A tyrosine ringed by acidic residues marks this site on the inhibitor of KinA sporulation pathway, a predicted exonuclease from Anoxybacillus. The surface is largely helical, and the binder is a nanobody.

Target: MVQLTNAQFEMVQQYAALLDTIEEGFEYIEESFMNYERTQGDEILADIFEAFSRINQTNVQLSHLFAEEQEIVKHLQLFAGVLEEAFKLDGKLDDANFKQQVIQQQLSPAFQAWKLSIQQALKKYMEQ

Starting nanobody: QVQLQESGGGLVQPGGSLRLSCAASGSISIINPMGWYRQAPGKQREPVAISGRFGAPEYAEPVKGRFTISRDNAQNKVYLQMNSLKPEDTAVYYCWLMSLRLAELSWGQGTQVTVSS

The structures and binding effects here are computed estimates that only experiments could confirm. Numbering is sequential along each chain and follows no antibody scheme. The starting sequence is our first working design, and each variant is compared with the working design of the moment.

What happens with S29N in CDR1 and L102Y in CDR3?

Prediction: The variant ranks far worse. Binder S29 only grazes target I44 and D47, while binder L102 hydrogen-bonds through its backbone to target R54. Both replacements are bulkier, but the variant has no reliable binding pose, so the contacts cannot tell us which is responsible.

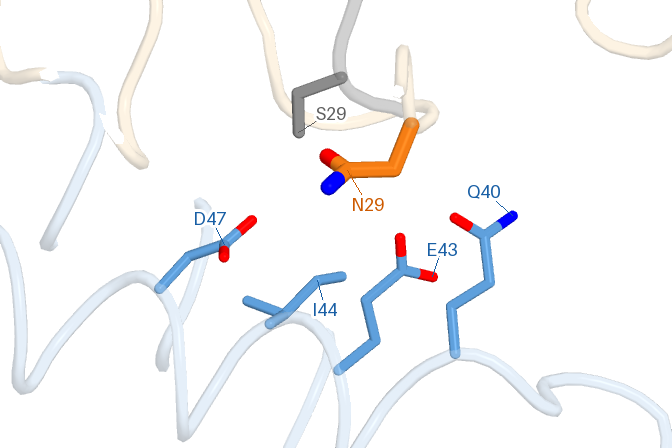
S29N near target Q40, E43, I44 and D47, with the old side chain gray, the new one orange and target residues blue. The close-ups each come from a single predicted structure, whose polar contacts are dashed; some don't hold up in repeat predictions, and the text doesn't count them.

How does CDR1 respond to I30V/I31V?

Prediction: Computed affinity is lower. Each mutation removes one carbon. Binder V30 still meets target Y28, Q40 and I44, but V31 loses the contact with target Y28 that I31 makes. Isoleucine's extra reach probably helps cover the aromatic ring.

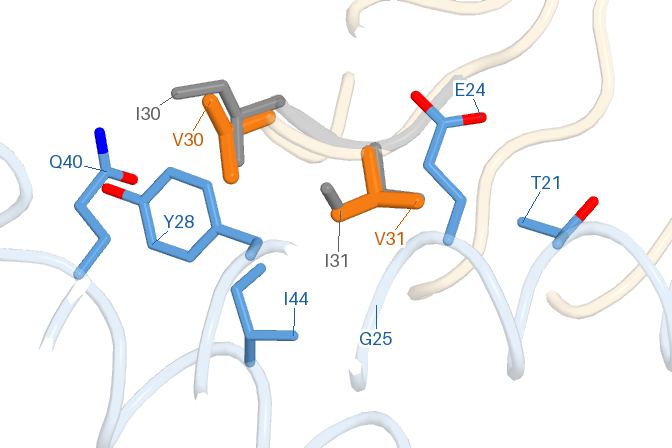
I30V and I31V beside target T21, E24, G25, Y28, Q40 and I44.

What about L100I/L105I in CDR3?

Prediction: Predicted binding is essentially unchanged. Binder residue 100 trades target I22 for I48, and residue 105 keeps touching target Q14 but loses its backbone hydrogen bond there. Other contacts come and go, and the exchanges seem to balance. The working design keeps its leucines.

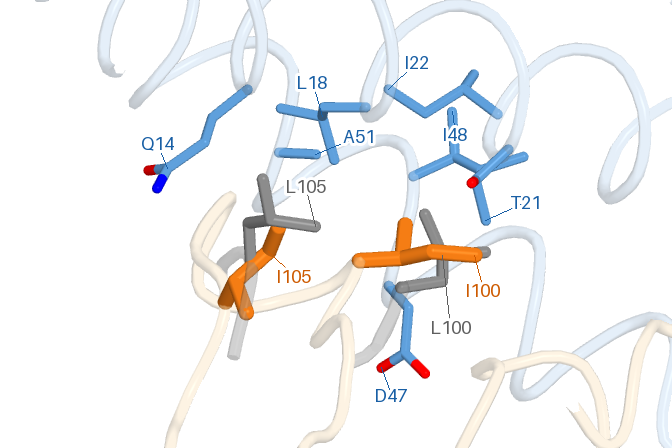
L100I and L105I with target Q14, L18, T21, I22, D47 and I48.

What does S29N/I31L do in CDR1?

Prediction: It ranks far worse. Binder I31 normally nestles among target T21, E24, G25, Y28 and I44, and this variant yields no dependable pose. Leucine's different branching could fit poorly, but S29N is an equally plausible cause.

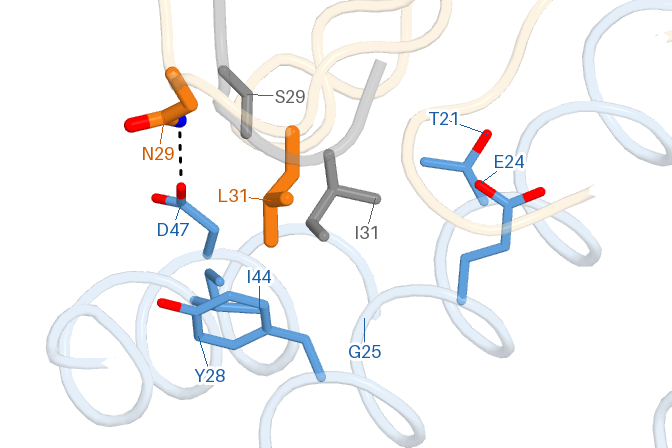
I31L and S29N near target T21, E24, G25, Y28, I44 and D47.

How does I31A/R53I, spanning CDR1 and CDR2, fare?

Prediction: Modelled binding is reduced. Binder A31 retains only target I44 from the pocket that isoleucine fills. Binder I53 keeps the backbone hydrogen bond to target E24 and adds packing against E24 and Y28, while binder R101 loses its salt bridge to target E43. As with valine, shortening residue 31 plausibly costs useful packing.

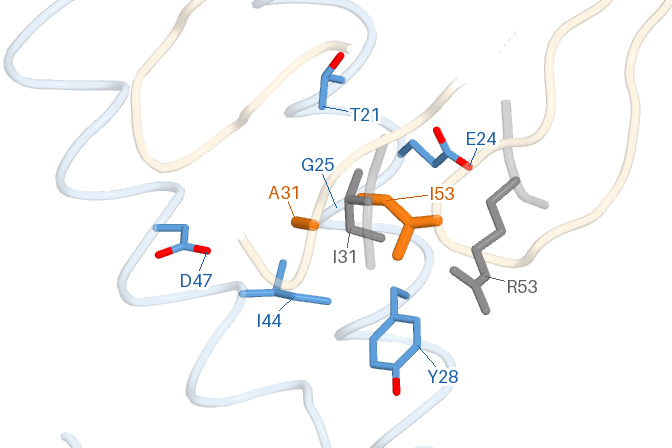
I31A and R53I with target T21, E24, G25, Y28, I44 and D47.

What comes of P33Y in CDR1 with F54I in CDR2?

Prediction: The pair ranks far worse. In the working design, binder P33 rests on target T21, and binder F54 lies against target E24, Y28 and R38. Isoleucine lacks the flat face that suits tyrosine and arginine neighbors, but with no trustworthy pose, neither mutation can be singled out.

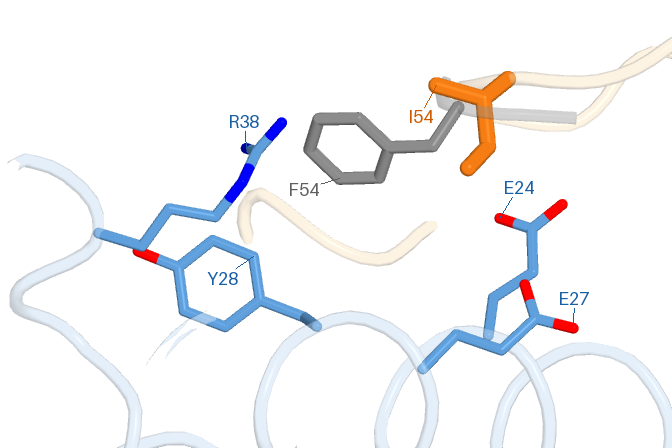
F54I beside target E24, E27, Y28 and R38.

And P33A in CDR1 with A103L in CDR3?

Prediction: Expected affinity is lower. Binder A33 hardly reaches target T21. Binder L103 keeps the backbone hydrogen bond to target R54, but leaves L18 for E50 and A51. Either the thinner contact at 33 or the redirected side chain at 103 could account for the drop.

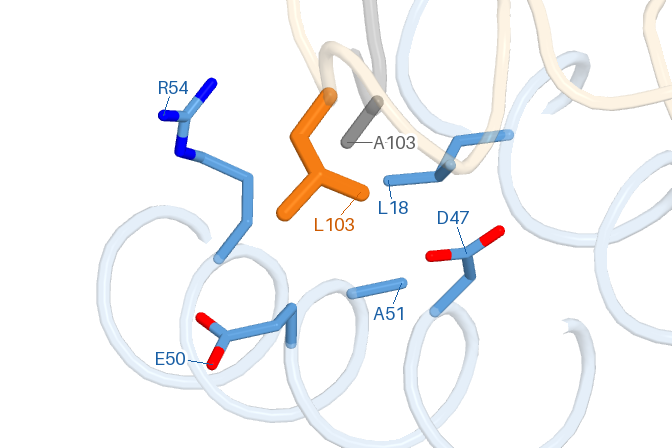
A103L among target L18, D47, E50, A51 and R54.

What is the effect of S29N/L102N?

Prediction: This variant ranks far worse. No credible pose emerges to show what becomes of binder residue 102's backbone bond to target R54. S29N has now accompanied this outcome with three different partners, suggesting that asparagine disturbs CDR1 near target I44 and D47, though it has not been tested alone.

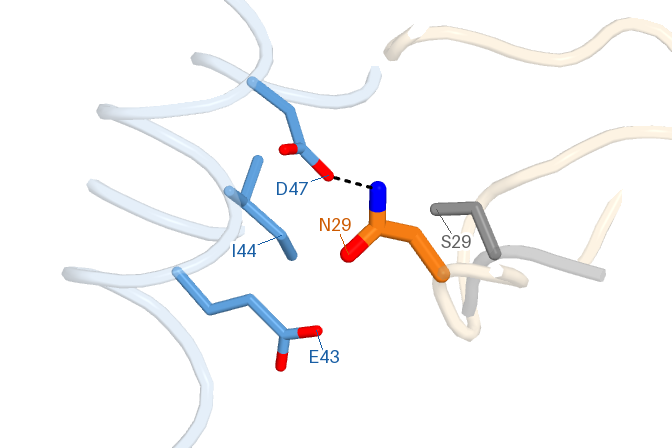
S29N near target E43, I44 and D47.

Where does P33F in CDR1 with S99D in CDR3 leave us?

Prediction: Predicted binding is improved, and this becomes the working design. Binder F33 spreads across target D20, T21 and E24, where proline meets only T21, and binder L100 gains target I48. Neither serine nor aspartate at 99 makes a lasting target contact. The broader ring may help, but so might an indirect effect of D99 on its loop.

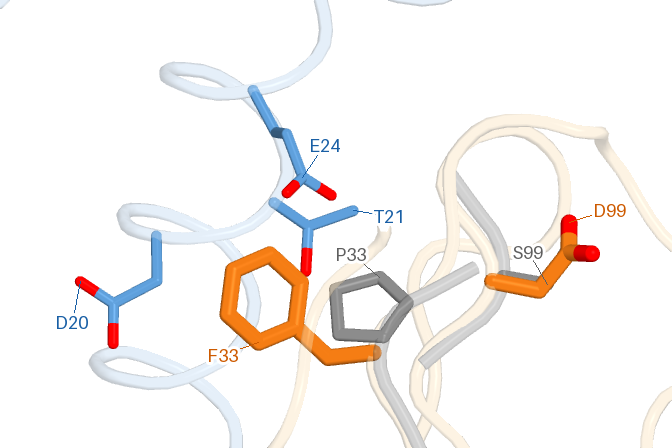
P33F and S99D, with target D20, T21 and E24.

How does F33N in CDR1 with L105M in CDR3 compare?

Prediction: Computed affinity is higher, so both mutations carry forward. Binder N33 replaces the ring's packing with a hydrogen bond to target T21, although binder I31 loses touch with that threonine. Binder M105 preserves leucine's packing and backbone bond at target Q14. An amide is a natural partner for a hydroxyl, but methionine's flexibility may contribute too.

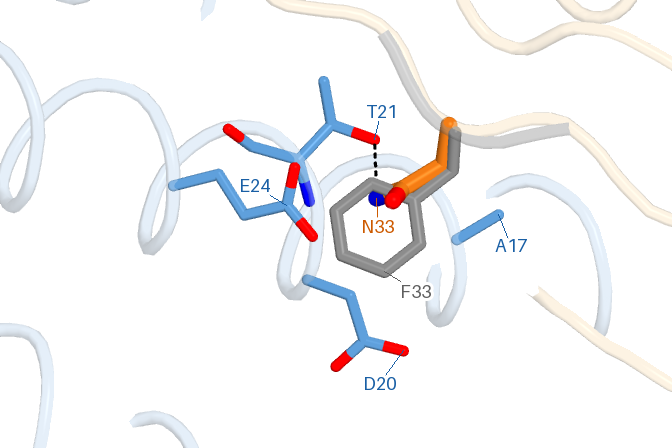
F33N facing target A17, D20, T21 and E24.

What follows from N32D in CDR1 and F54H in CDR2?

Prediction: The ranking is about the same, and the working design stays. Binder residue 32 skims target T21 and E24 either way. Binder H54 gives up phenylalanine's packing against target Y28 and R38, only brushing E24 and R38, and binder L100 loses target I48. The contacts do not explain why this costs so little.

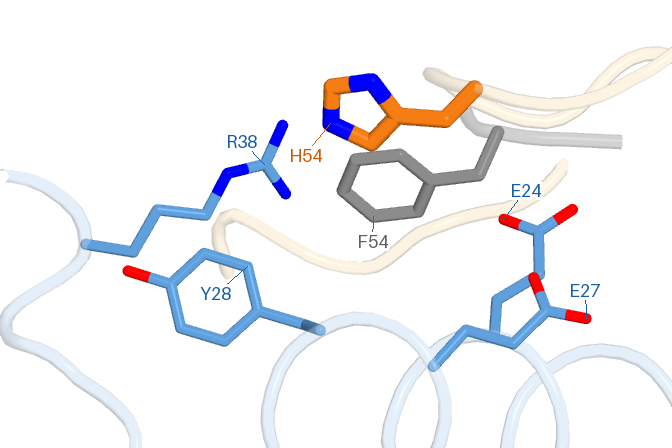
F54H near target E24, E27, Y28 and R38.

What if the CDR1 and CDR2 mutations are N33F/F54L?

Prediction: The variant ranks far worse. Binder F33 recovers its earlier packing at the expense of the hydrogen bond to target T21. Binder L54 leaves target Y28 and R38 for E27 and a backbone bond to E24, while binder A103 loses its bond to target R54. Since F33 served in an earlier working design, losing the ring at 54 may add to the cost of losing N33.

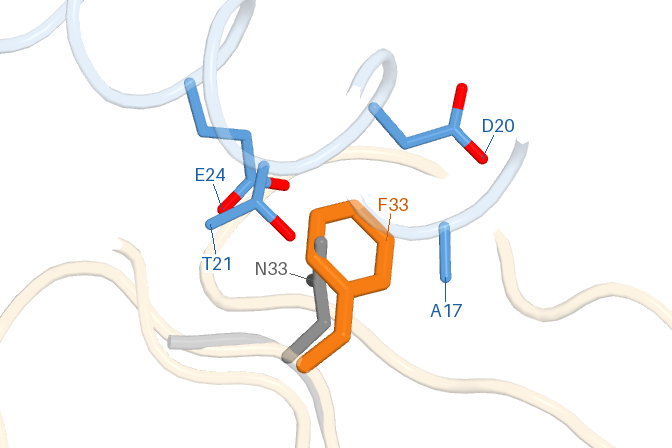
N33F with target A17, D20, T21 and E24.

How does N32L in CDR1 combine with R101G in CDR3?

Prediction: Modelled affinity is much lower. Binder L32 settles against target T21, E24 and G25, while its neighbor I31 loses E24, G25 and Y28, so leucine may be displacing it. Glycine at binder position 101 also removes the salt bridge to target D47 and may loosen the loop. Either mutation could be costly.

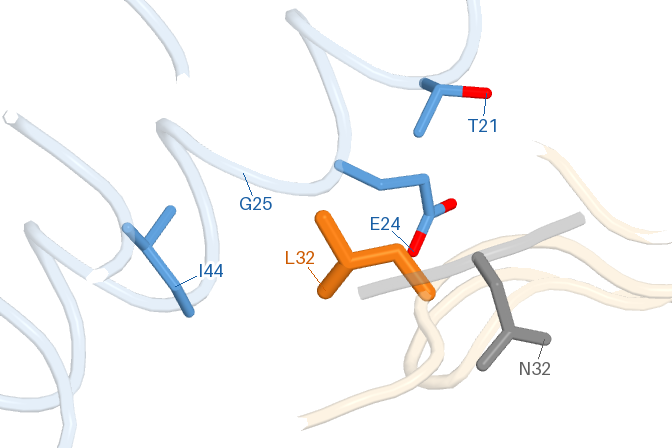
N32L beside target T21, E24, G25 and I44.

What about N32K in CDR1 with M105S in CDR3?

Prediction: It ranks better and becomes the working design. Binder K32 still only skims target T21 and E24, though its charge may suit this acidic surface. Binder S105 hydrogen-bonds to target Q14, where methionine used its backbone. In the binder's framework, Y37 shifts its hydrogen bond from target Q13 to Q14, Q44 meets target F9, and R45 forms a salt bridge with target E10. The smaller serine may let the framework settle closer.

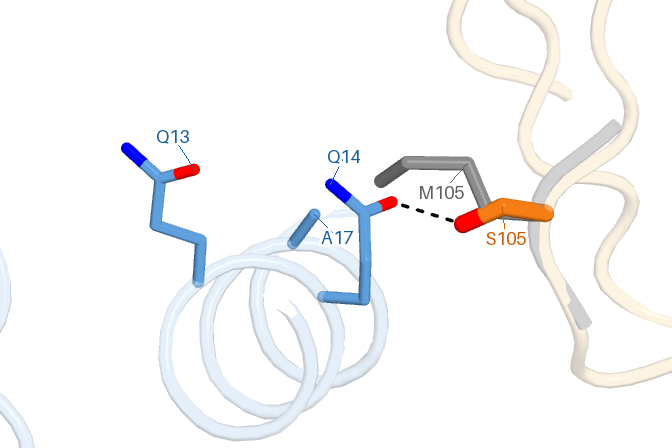
M105S beside target Q13, Q14 and A17.

What does M98A/L100I do in CDR3?

Prediction: Predicted binding is sharply reduced. Binder M98 spans target Q14, A17, L18 and T21, whereas alanine just grazes T21. Binder Y37 and W96 also lose their hydrogen bonds to target Q14. Binder I100 drops target I48 but gains a backbone bond to target R54. Because L100I was tolerated in an earlier pairing, the missing methionine is the likelier cause.

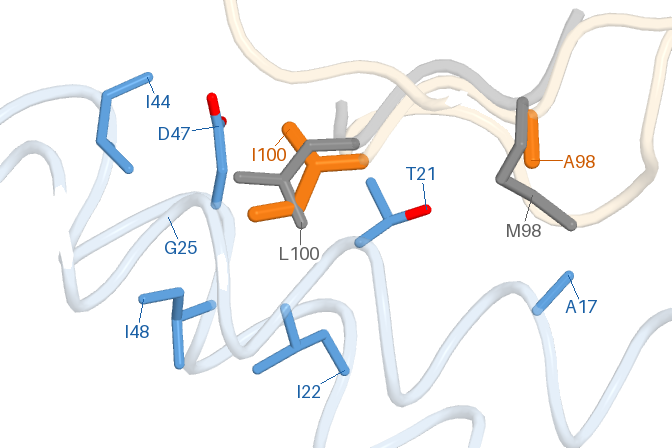
M98A and L100I with target A17, T21, I22, G25, I44, D47 and I48.

The best design overall is the one reached with N32K/M105S. It differs from the start by N32K/P33N/S99D/L105S, ranks far better, and has a confidently predicted interface.

Final nanobody: QVQLQESGGGLVQPGGSLRLSCAASGSISIIKNMGWYRQAPGKQREPVAISGRFGAPEYAEPVKGRFTISRDNAQNKVYLQMNSLKPEDTAVYYCWLMDLRLAESSWGQGTQVTVSS

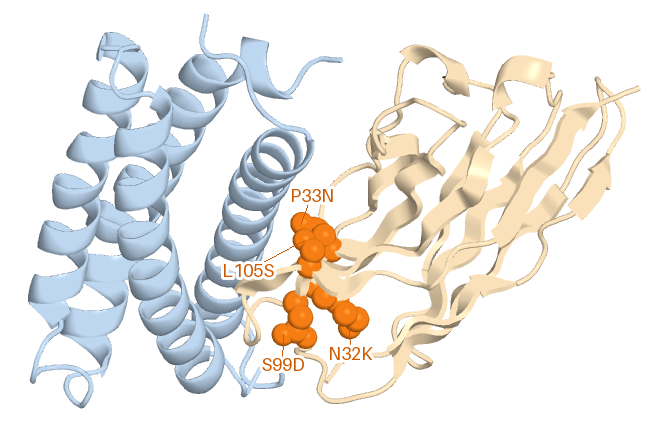
The final complex, with the target pale blue, the binder pale orange and side chains that differ from the start as orange spheres.

For this target, the predictions favor a hydrophobic center with polar partners around it. Binder I30 and I31 cover the patch around target Y28, with F54 alongside, although histidine at 54 was tolerated in one pairing. The long M98 side chain lies over target A17, L18 and T21, and L100 reaches target I22 and I48. A small residue at binder position 103 fits beside target L18 while its backbone bonds to target R54.

The favored polar partners are binder N33 for target T21, R101 for target E43 and D47, and S105, Y37 and W96 for target Q14. Framework R45 pairs with target E10. Binder K32 and D99 come along without a clear direct role.

The predictions argue against asparagine at binder position 29, shorter side chains at 31 or 98, aliphatic replacements at 54, and combining leucine at 32 with glycine at 101. Every variant changed two residues, so each single-position preference remains an inference.